Minibinder design against a bacterial DUF5655 domain-containing protein

The binder covers a face of this DUF5655 domain-containing protein formed by several strands and their neighbouring loops, where nonpolar side chains lie among acidic and basic ones. It is a helical minibinder of 94 residues. All structures and binding effects described here come from computation, not from measurement.

Target sequence: MGNHVEIETFIDQWPESSNGCQAVFSRLYDFLKRLSGTRIEFHARPGITYSLRGVPQNDSHYPLFVMIDVIDDQPRWLSVCFYEQLVNDAEGRGDTVPGGLLGEDGLCFDVESEDEELIHYLMQLIAEACEAVGE

Starting binder sequence: SSEFSEEEIEEEAEKLFEEAEEIAENGELSDEEKLDKIIKKLENFFRKFLPKMSESEIKKVAENGAKLLVKVNKYEFIYYMARIIKHAIKKEKQ

In silico complex, binder last:
Amino acid sequence: MGNHVEIETFIDQWPESSNGCQAVFSRLYDFLKRLSGTRIEFHARPGITYSLRGVPQNDSHYPLFVMIDVIDDQPRWLSVCFYEQLVNDAEGRGDTVPGGLLGEDGLCFDVESEDEELIHYLMQLIAEACEAVGE
Amino acid sequence: SSEFSEEEIEEEAEKLFEEAEEIAENGELSDEEKLDKIIKKLENFFRKFLPKMSESEIKKVAENGAKLLVKVNKYEFIYYMARIIKHAIKKEKQ
């Protein structure tokens, strides 16, 4: 678990940008911290990508329940991905990535702004995935 | 530009990763020669999927792709290429 300081430092050092993705990333990270039965992993590749992962605490068929990636494209944007089997994208808003989520089919969402409706939708999917991966 | 499926992007990204591995294992090449060959393959990859991108932009994304390629496994590389290319294609349509 012990990388919360690294993640908080990464958020604090986020380059100035008008798109609001720093705030979205921080809010999703705070939401992940509140979920029970989970761990958080962070894989930093400075200047390129940063992968924040929600991971089940117990052994599961799935190695993670959500992957929240910062793509450092200047400006940064977020790619938020789930295994298709863990969530119900009732509004059909995600992009399917066949075999692309660590070798299994992913359902991914682009986040380019502080879009409250999208953020709320993603938080619902994150909670759903967290519960499903624990089954 | 033509519309590419995510499967097409993923197949080309996988092929590129495997070719980069072959270049990295070629004992007859210096590290500088290996990097140059890998970057040129990445430039061609991005030119194929993002033909409206300028040459300076192509060189920038190819350099970043080369840095990513040595830090991630094959599945992660394919994932990032698919996400980056598809996102860029969407931005071109705006």
């Amino acid at each position: 678990m012990g990388n919360h300081v690294e993640i908080e430092t990464f958020i604090d050092q986020w380059p100035e940008s008008s798109n609001g993705c720093q705030a979205v990333f921080s809010r999703l990270y705070d939401f992940l911290k509140r979920l029970s039965g989970t761990r958080i992993e962070f894989h930093a590749r400075p200047g390129i990508t940063y992968s924040l992962r929600g991971v089940p605490q117990n052994d599961s068929h799935y190695p993670l329940f959500v992957m929240i990636d910062v793509i450092d494209d200047q400006p940064r944007w977020l790619s938020v991905c789930f295994y298709e089997q863990l969530v119900n994208d009732a509004e059909g808003r995600g992009d399917t990535v066949p075999g692309g989520l660590l070798g299994e089919d992913g359902l991914c969402f682009d986040v380019e702004s502080e879009d409250e409706e999208l953020i709320h939708y993603l938080m619902q999917l994150i909670a759903e995935a967290c519960e499903a991966v624990g089954e | 530009s033509s519309e590419f499926s995510e499967e097409e992007i993923e197949e080309e990204a996988e092929k590129l990763f495997e070719e980069a591995e072959e270049i990295a294992e070629n004992g007859e090449l210096s590290d500088e020669e290996k990097l140059d060959k890998i970057i040129k393959k990445l430039e061609n990859f991005f030119r194929k999927f993002l033909p409206k991108m300028s040459e300076s932009e192509i060189k920038k994304v190819a350099e970043n792709g080369a840095k990513l390629l040595v830090k991630v496994n094959k599945y992660e590389f394919i994932y990032y290429m698919a996400r980056i290319i598809k996102h860029a294609i969407k931005k071109e349509k705006q």

Mutations always refer to the binder. Each trial is made on and compared with the template, the best design up to that point, beginning with the starting binder.

Trial 1. E10T/I84P leaves predicted binding about the same, and the template stays. In helix 1, Glu10 rests against target Pro98, which threonine only grazes. In helix 4, proline keeps the contact of Ile84 with target Ile71 and adds target Asp72. Proline usually strains a helix, so its tolerance suggests that little depends on this side chain.

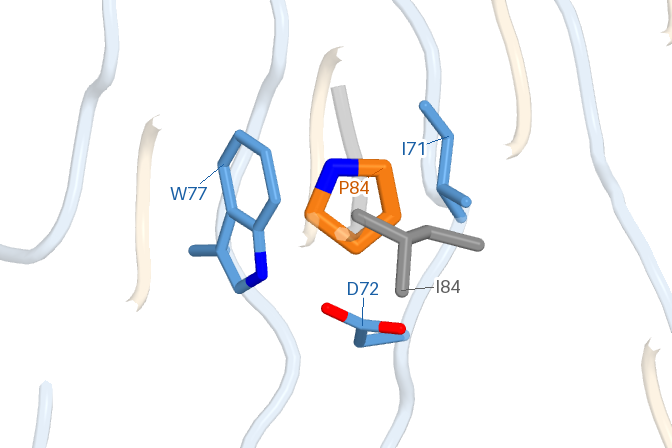
I84P beside target Ile71, Asp72 and Trp77, with the old side chain gray, the new one orange and target residues blue. Throughout, dashed lines are the polar contacts of just the one model drawn; the text follows the consensus of the predictions, so the two can differ.

Trial 2. E76R/I84T is expected to reduce affinity sharply and is discarded. Glu76 in helix 4 forms salt bridges with target Arg45 and Arg53, while the variant cannot be placed reliably on the target. Since position 84 accepts even proline, the likelier cause is a positive charge facing these arginines, although neither mutation is tested alone.

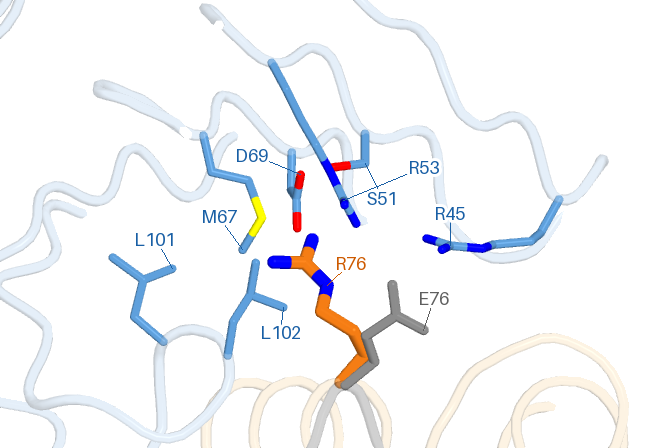
E76R, laid onto the earlier design's pose, with target Arg45, Arg53 and Asp69.

Trial 3. With Y79N/Y80N, computed binding falls steeply, and the template is kept. In helix 4, Tyr79 lies against target Met67, Cys81 and Gly100 and hydrogen-bonds to target Asp69 and Ser79. Tyr80 covers target Thr49 and Ile71 and hydrogen-bonds to target Arg45 and Asp69. The variant has no dependable binding geometry, probably because asparagine supplies neither the ring surface nor the reach of tyrosine.

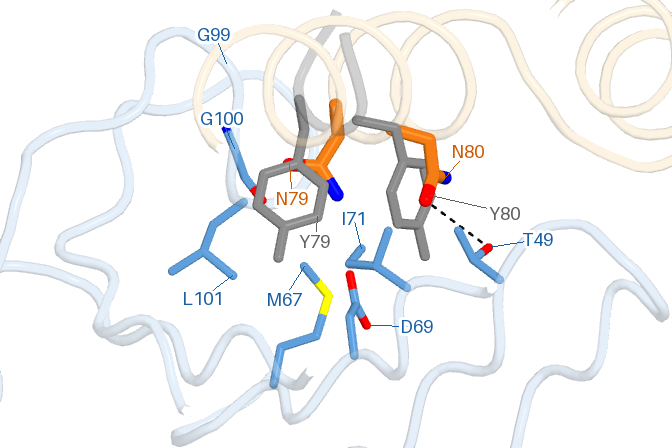
Y79N/Y80N with target Thr49, Met67, Asp69 and Ile71.

Trial 4. H87K/K90A brings a large predicted loss and is rejected. His87 in helix 4 sits against target Trp77 and hydrogen-bonds to target Glu112. Lysine keeps the tryptophan contact and pairs with target Asp110 and Glu112, but Ala90 gives up the salt bridges of Lys90 to target Asp95 and Asp110. Binder Arg83 and Lys91 also lose salt bridges. Disruption of this charged network plausibly explains the result, without singling out either mutation.

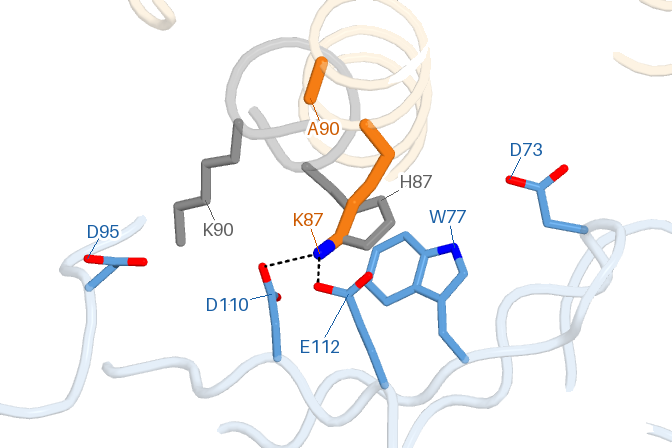
H87K/K90A with target Trp77, Asp95, Asp110 and Glu112.

Trial 5. K86Q is expected to enhance affinity, and the variant becomes the template. This helix 4 position trades a salt bridge with target Asp95 for a hydrogen bond to the backbone of target Thr96. Binder Arg83 and Lys90 already pair with that aspartate, so a neutral residue may relieve crowding among positive charges at little cost.

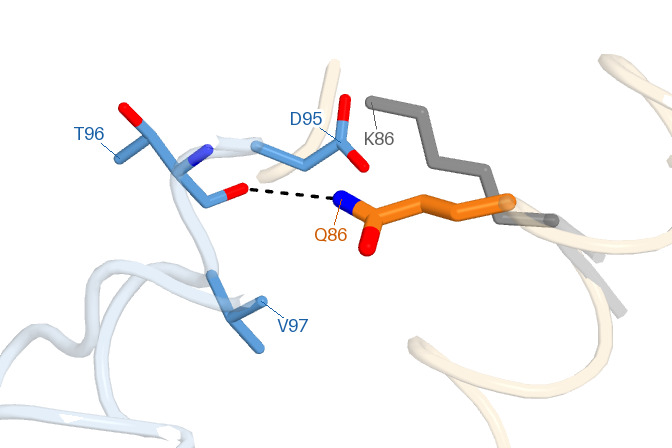
K86Q with target Asp95, Thr96 and Val97.

Trial 6. V70S is predicted to be tolerated, with no advantage that would change the template. Neither valine nor serine at this helix 3 position makes lasting contact with the target, which fits the neutral result.

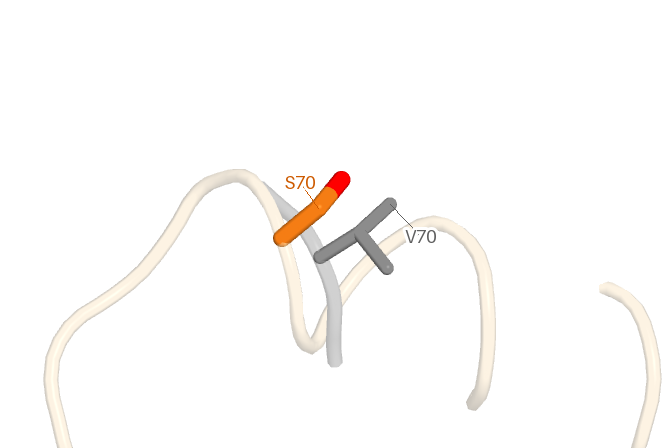
V70S, with no target residue near enough to be drawn.

Trial 7. Computed binding holds steady with V72P, which is not adopted. Val72, in the loop between helices 3 and 4, leans on target Arg45, whereas proline only brushes it. Binder Leu68 picks up contact with that arginine, including a backbone hydrogen bond, as binder Lys71 loses its hold. These shifts may cancel out.

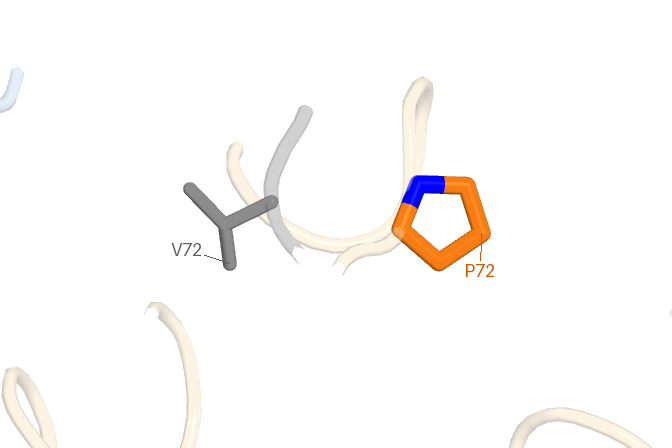
V72P, with the old binder laid onto the new pose and no target residue close enough to show.

Trial 8. Q86N makes no clear difference to predicted affinity, so Gln86 stays. The shorter amide loses the hydrogen bond to target Thr96 and finds no steady partner. That bond therefore seems dispensable, and the predicted gain in trial 5 more likely comes from removing the lysine.

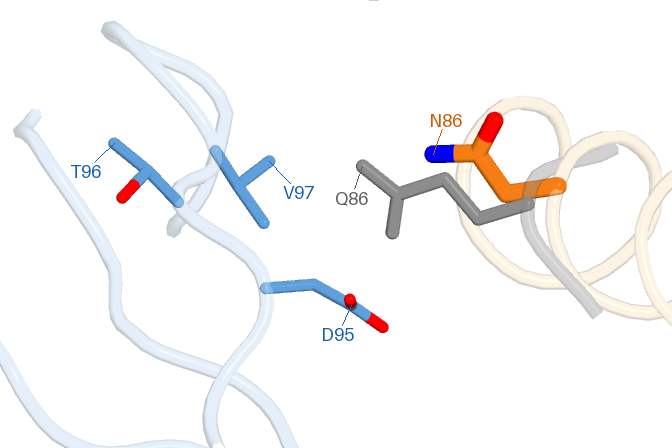
Q86N with target Asp95, Thr96 and Val97.

Trial 9. R83N/I84V is predicted to be severely damaging and is dropped. Arg83 in helix 4 forms salt bridges with target Asp95 and Asp110, touches target Cys108 and hydrogen-bonds to the backbone of target Phe109. Asparagine retains only the contacts with target Trp77 and Ser79. Position 84 hardly meets the target before or after, so the missing length and charge of arginine are the probable cause.

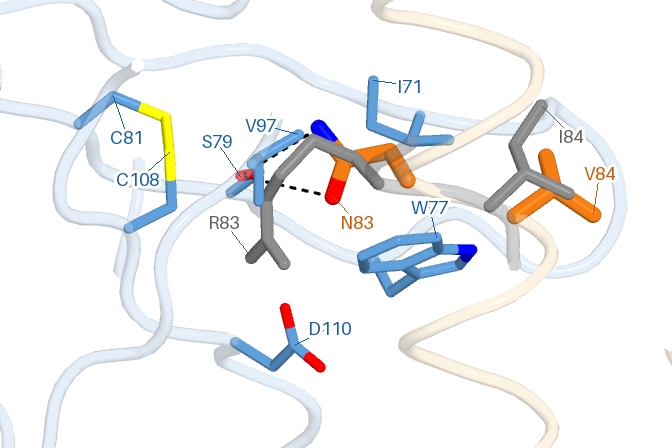
R83N/I84V with target Ile71, Trp77, Ser79, Cys108 and Asp110.

Trial 10. K71F/A82L yields a predicted gain and becomes the template, carrying Gln86 along. In helix 3, phenylalanine keeps the contacts of Lys71 with target Arg45 and Ile48 and adds target Pro46, while removing a positive charge beside the arginine. In helix 4, leucine settles against target Val97, which Ala82 scarcely reaches. Either change could help by burying nonpolar surface. The improvement comes despite binder Tyr80 losing hydrogen bonds to target Arg45, Thr49 and Asp69.

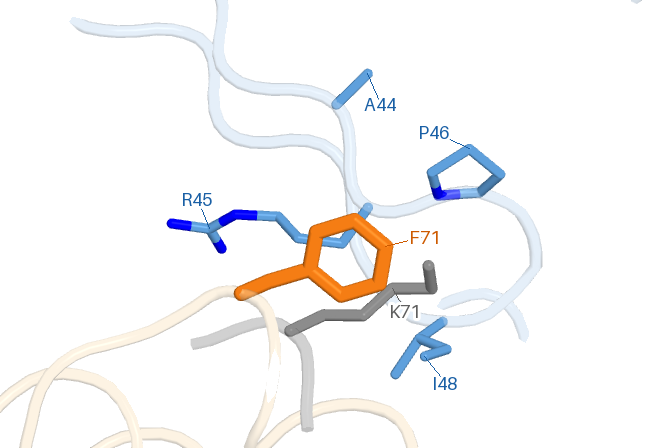
K71F with target Ala44, Arg45, Pro46 and Ile48.

Trial 11. E10M/I78L has no appreciable effect on computed binding and is not retained. Methionine rests on target Pro98 as Glu10 does, suggesting that this contact needs no charge. In helix 4, Ile78 only skims the same proline, so little is lost when leucine draws away.

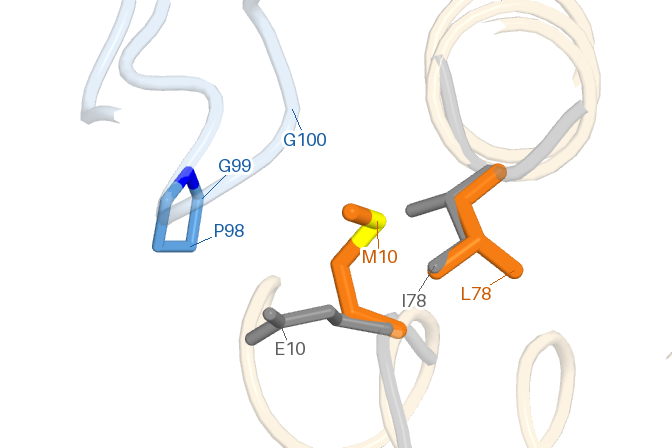
E10M/I78L with target Pro98, Gly99 and Gly100.

Trial 12. For L68F/I78N, expected affinity is essentially unchanged, as is the template. Phenylalanine in helix 3 meets target Arg45 and Ile48 just as Leu68 does, with no evident benefit from the ring. Asn78 stays clear of the target. Binder Glu6, Glu7 and Glu10 all lose touch with target Pro98, which suggests that helix 1 contributes little.

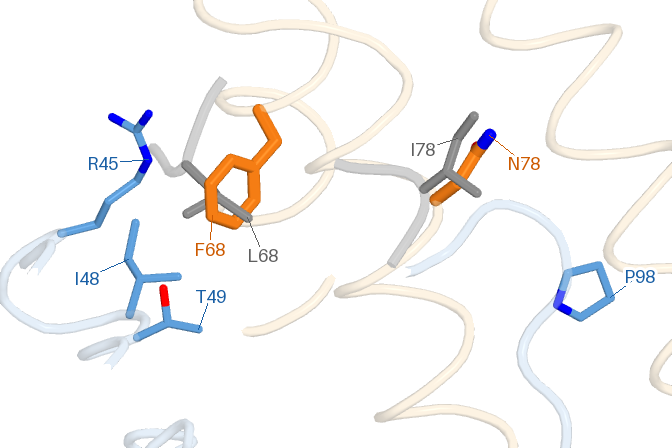
L68F/I78N with target Arg45, Ile48, Thr49 and Pro98.

Trial 13. Computed binding goes down with L82N, and Leu82 is kept. Asparagine still touches target Val97, but a polar amide is presumably a poorer partner for it. Binder Phe71 also loses contact with target Pro46, and the return of hydrogen bonds from binder Tyr80 does not compensate. This supports leucine over asparagine, though it does not separate the mutations of trial 10.

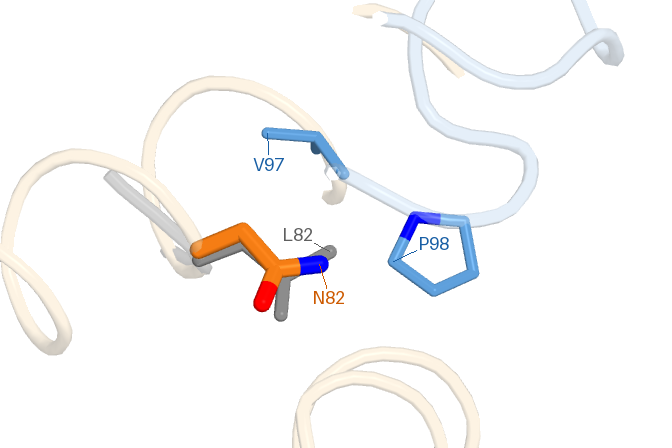
L82N with target Val97 and Pro98.

Trial 14. E6P/K60R is predicted to be neutral and is not carried forward. Proline in helix 1 preserves the contact of Glu6 with target Pro98. In helix 3, Lys60 just reaches target Gln74, while arginine lies against it and forms a salt bridge with target Asp72. The new pair may be too exposed to water to add much.

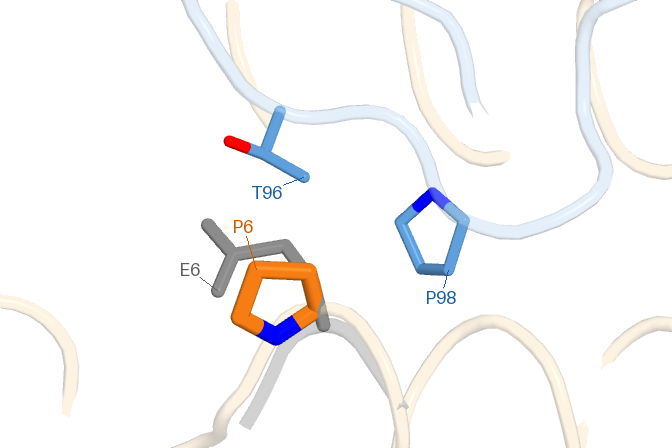
E6P with target Thr96 and Pro98.

Trial 15. E6D gives neither a predicted gain nor a loss, leaving the template in place. Aspartate touches target Pro98 as glutamate and proline do, so this contact appears undemanding about length and charge.

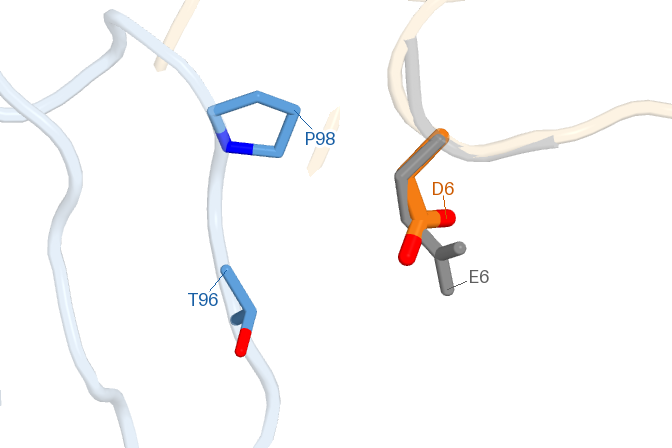
E6D with target Thr96 and Pro98.

Trial 16. Predicted affinity stays level with E10F/K60D, and the template stands. Phenylalanine extends the contact of Glu10 from target Pro98 to target Gly99, while Asp60 loses the faint touch of lysine on target Gln74. Tolerance of both a large ring and a charge reversal suggests that these positions are peripheral.

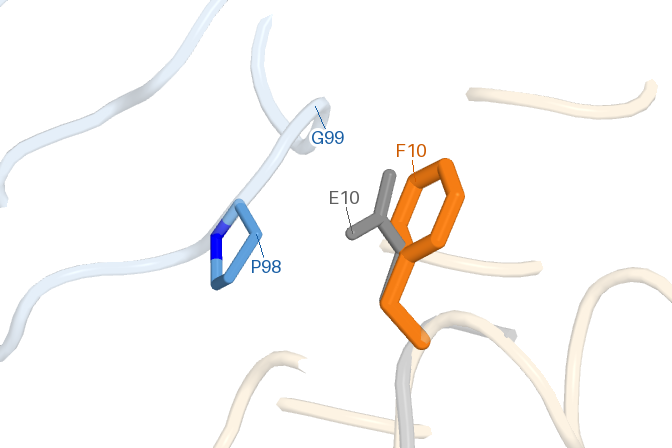
E10F with target Pro98 and Gly99.

Trial 17. I84V is predicted to be tolerated but no better, so Ile84 remains. Isoleucine grazes target Ile71 and Asp73, and the smaller valine makes no persistent contact. Tested alone, this mutation strengthens the inference that R83N causes the predicted loss in trial 9.

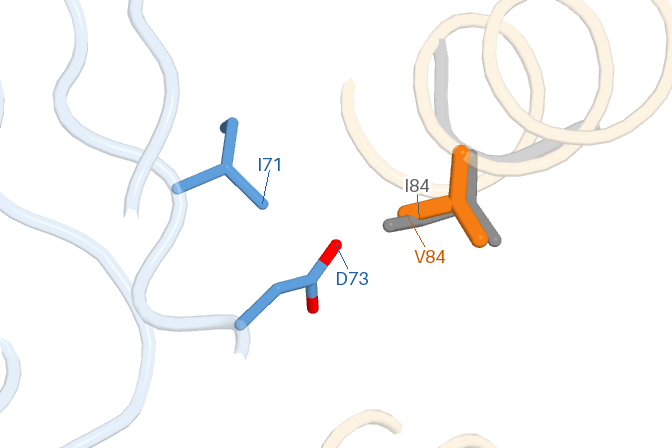
I84V with target Ile71 and Asp73.

Trial 18. E7D/K67R leaves computed binding much as it is and is not adopted. In helix 1, aspartate loosens the contact of Glu7 with target Pro98. In helix 3, arginine keeps the contact of Lys67 with target Ile48 and adds a hydrogen bond to the backbone of target Pro46, for no net benefit.

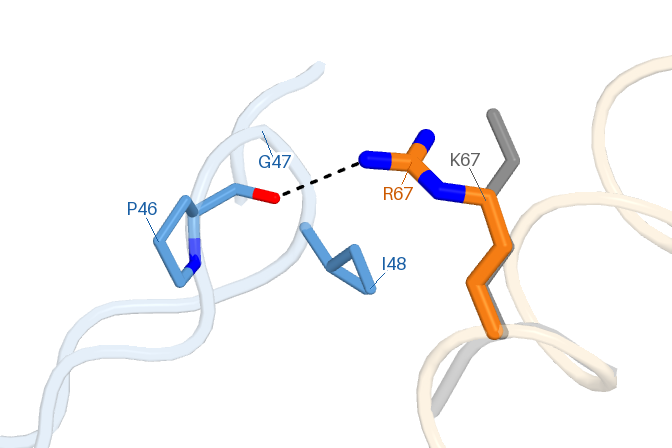
K67R with target Pro46, Gly47 and Ile48.

The best design is the template from trial 10, carrying K71F/A82L/K86Q. It shows a large predicted gain over the starting binder, and its interface is modelled with confidence.

Final binder sequence: SSEFSEEEIEEEAEKLFEEAEEIAENGELSDEEKLDKIIKKLENFFRKFLPKMSESEIKKVAENGAKLLVFVNKYEFIYYMLRIIQHAIKKEKQ

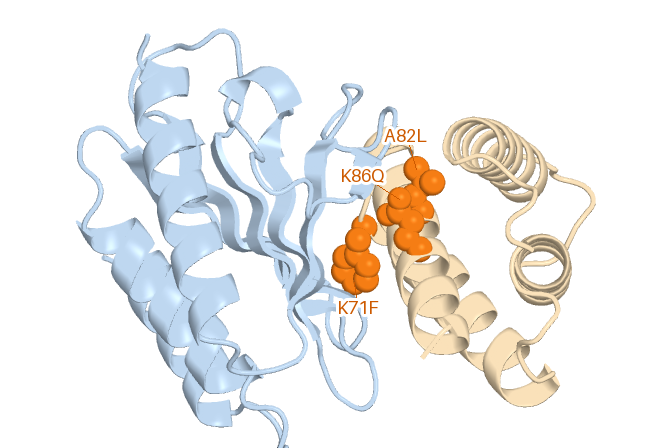
The whole final complex, with the target pale blue, the binder pale orange and side chains that differ from the start as orange spheres.

The predictions favor an interface carried by binder helix 4, with charges matched to the target. Glu76 faces target Arg45 and Arg53. Arg83 and Lys90 engage target Asp95 and Asp110, and His87 and Lys91 meet target Glu112. Between these charged patches, the rings of Tyr79 and Tyr80 cover the strands around target Met67, Cys81 and Thr49. Much of this evidence comes from paired mutations, so individual contributions are inferred.

Around that core, the predictions favor a neutral amide at binder position 86, and the combination of an aromatic ring at 71, against target Arg45, Pro46 and Ile48, with leucine at 82, against target Val97. They argue against a positive charge at 76, short polar replacements for the tyrosine pair, Leu82 or Arg83, and changing His87 and Lys90 together. The substitutions tried in helix 1 and at binder positions 60, 67, 68, 70, 72, 78 and 84 offer no predicted advantage, even where they add a hydrogen bond or salt bridge.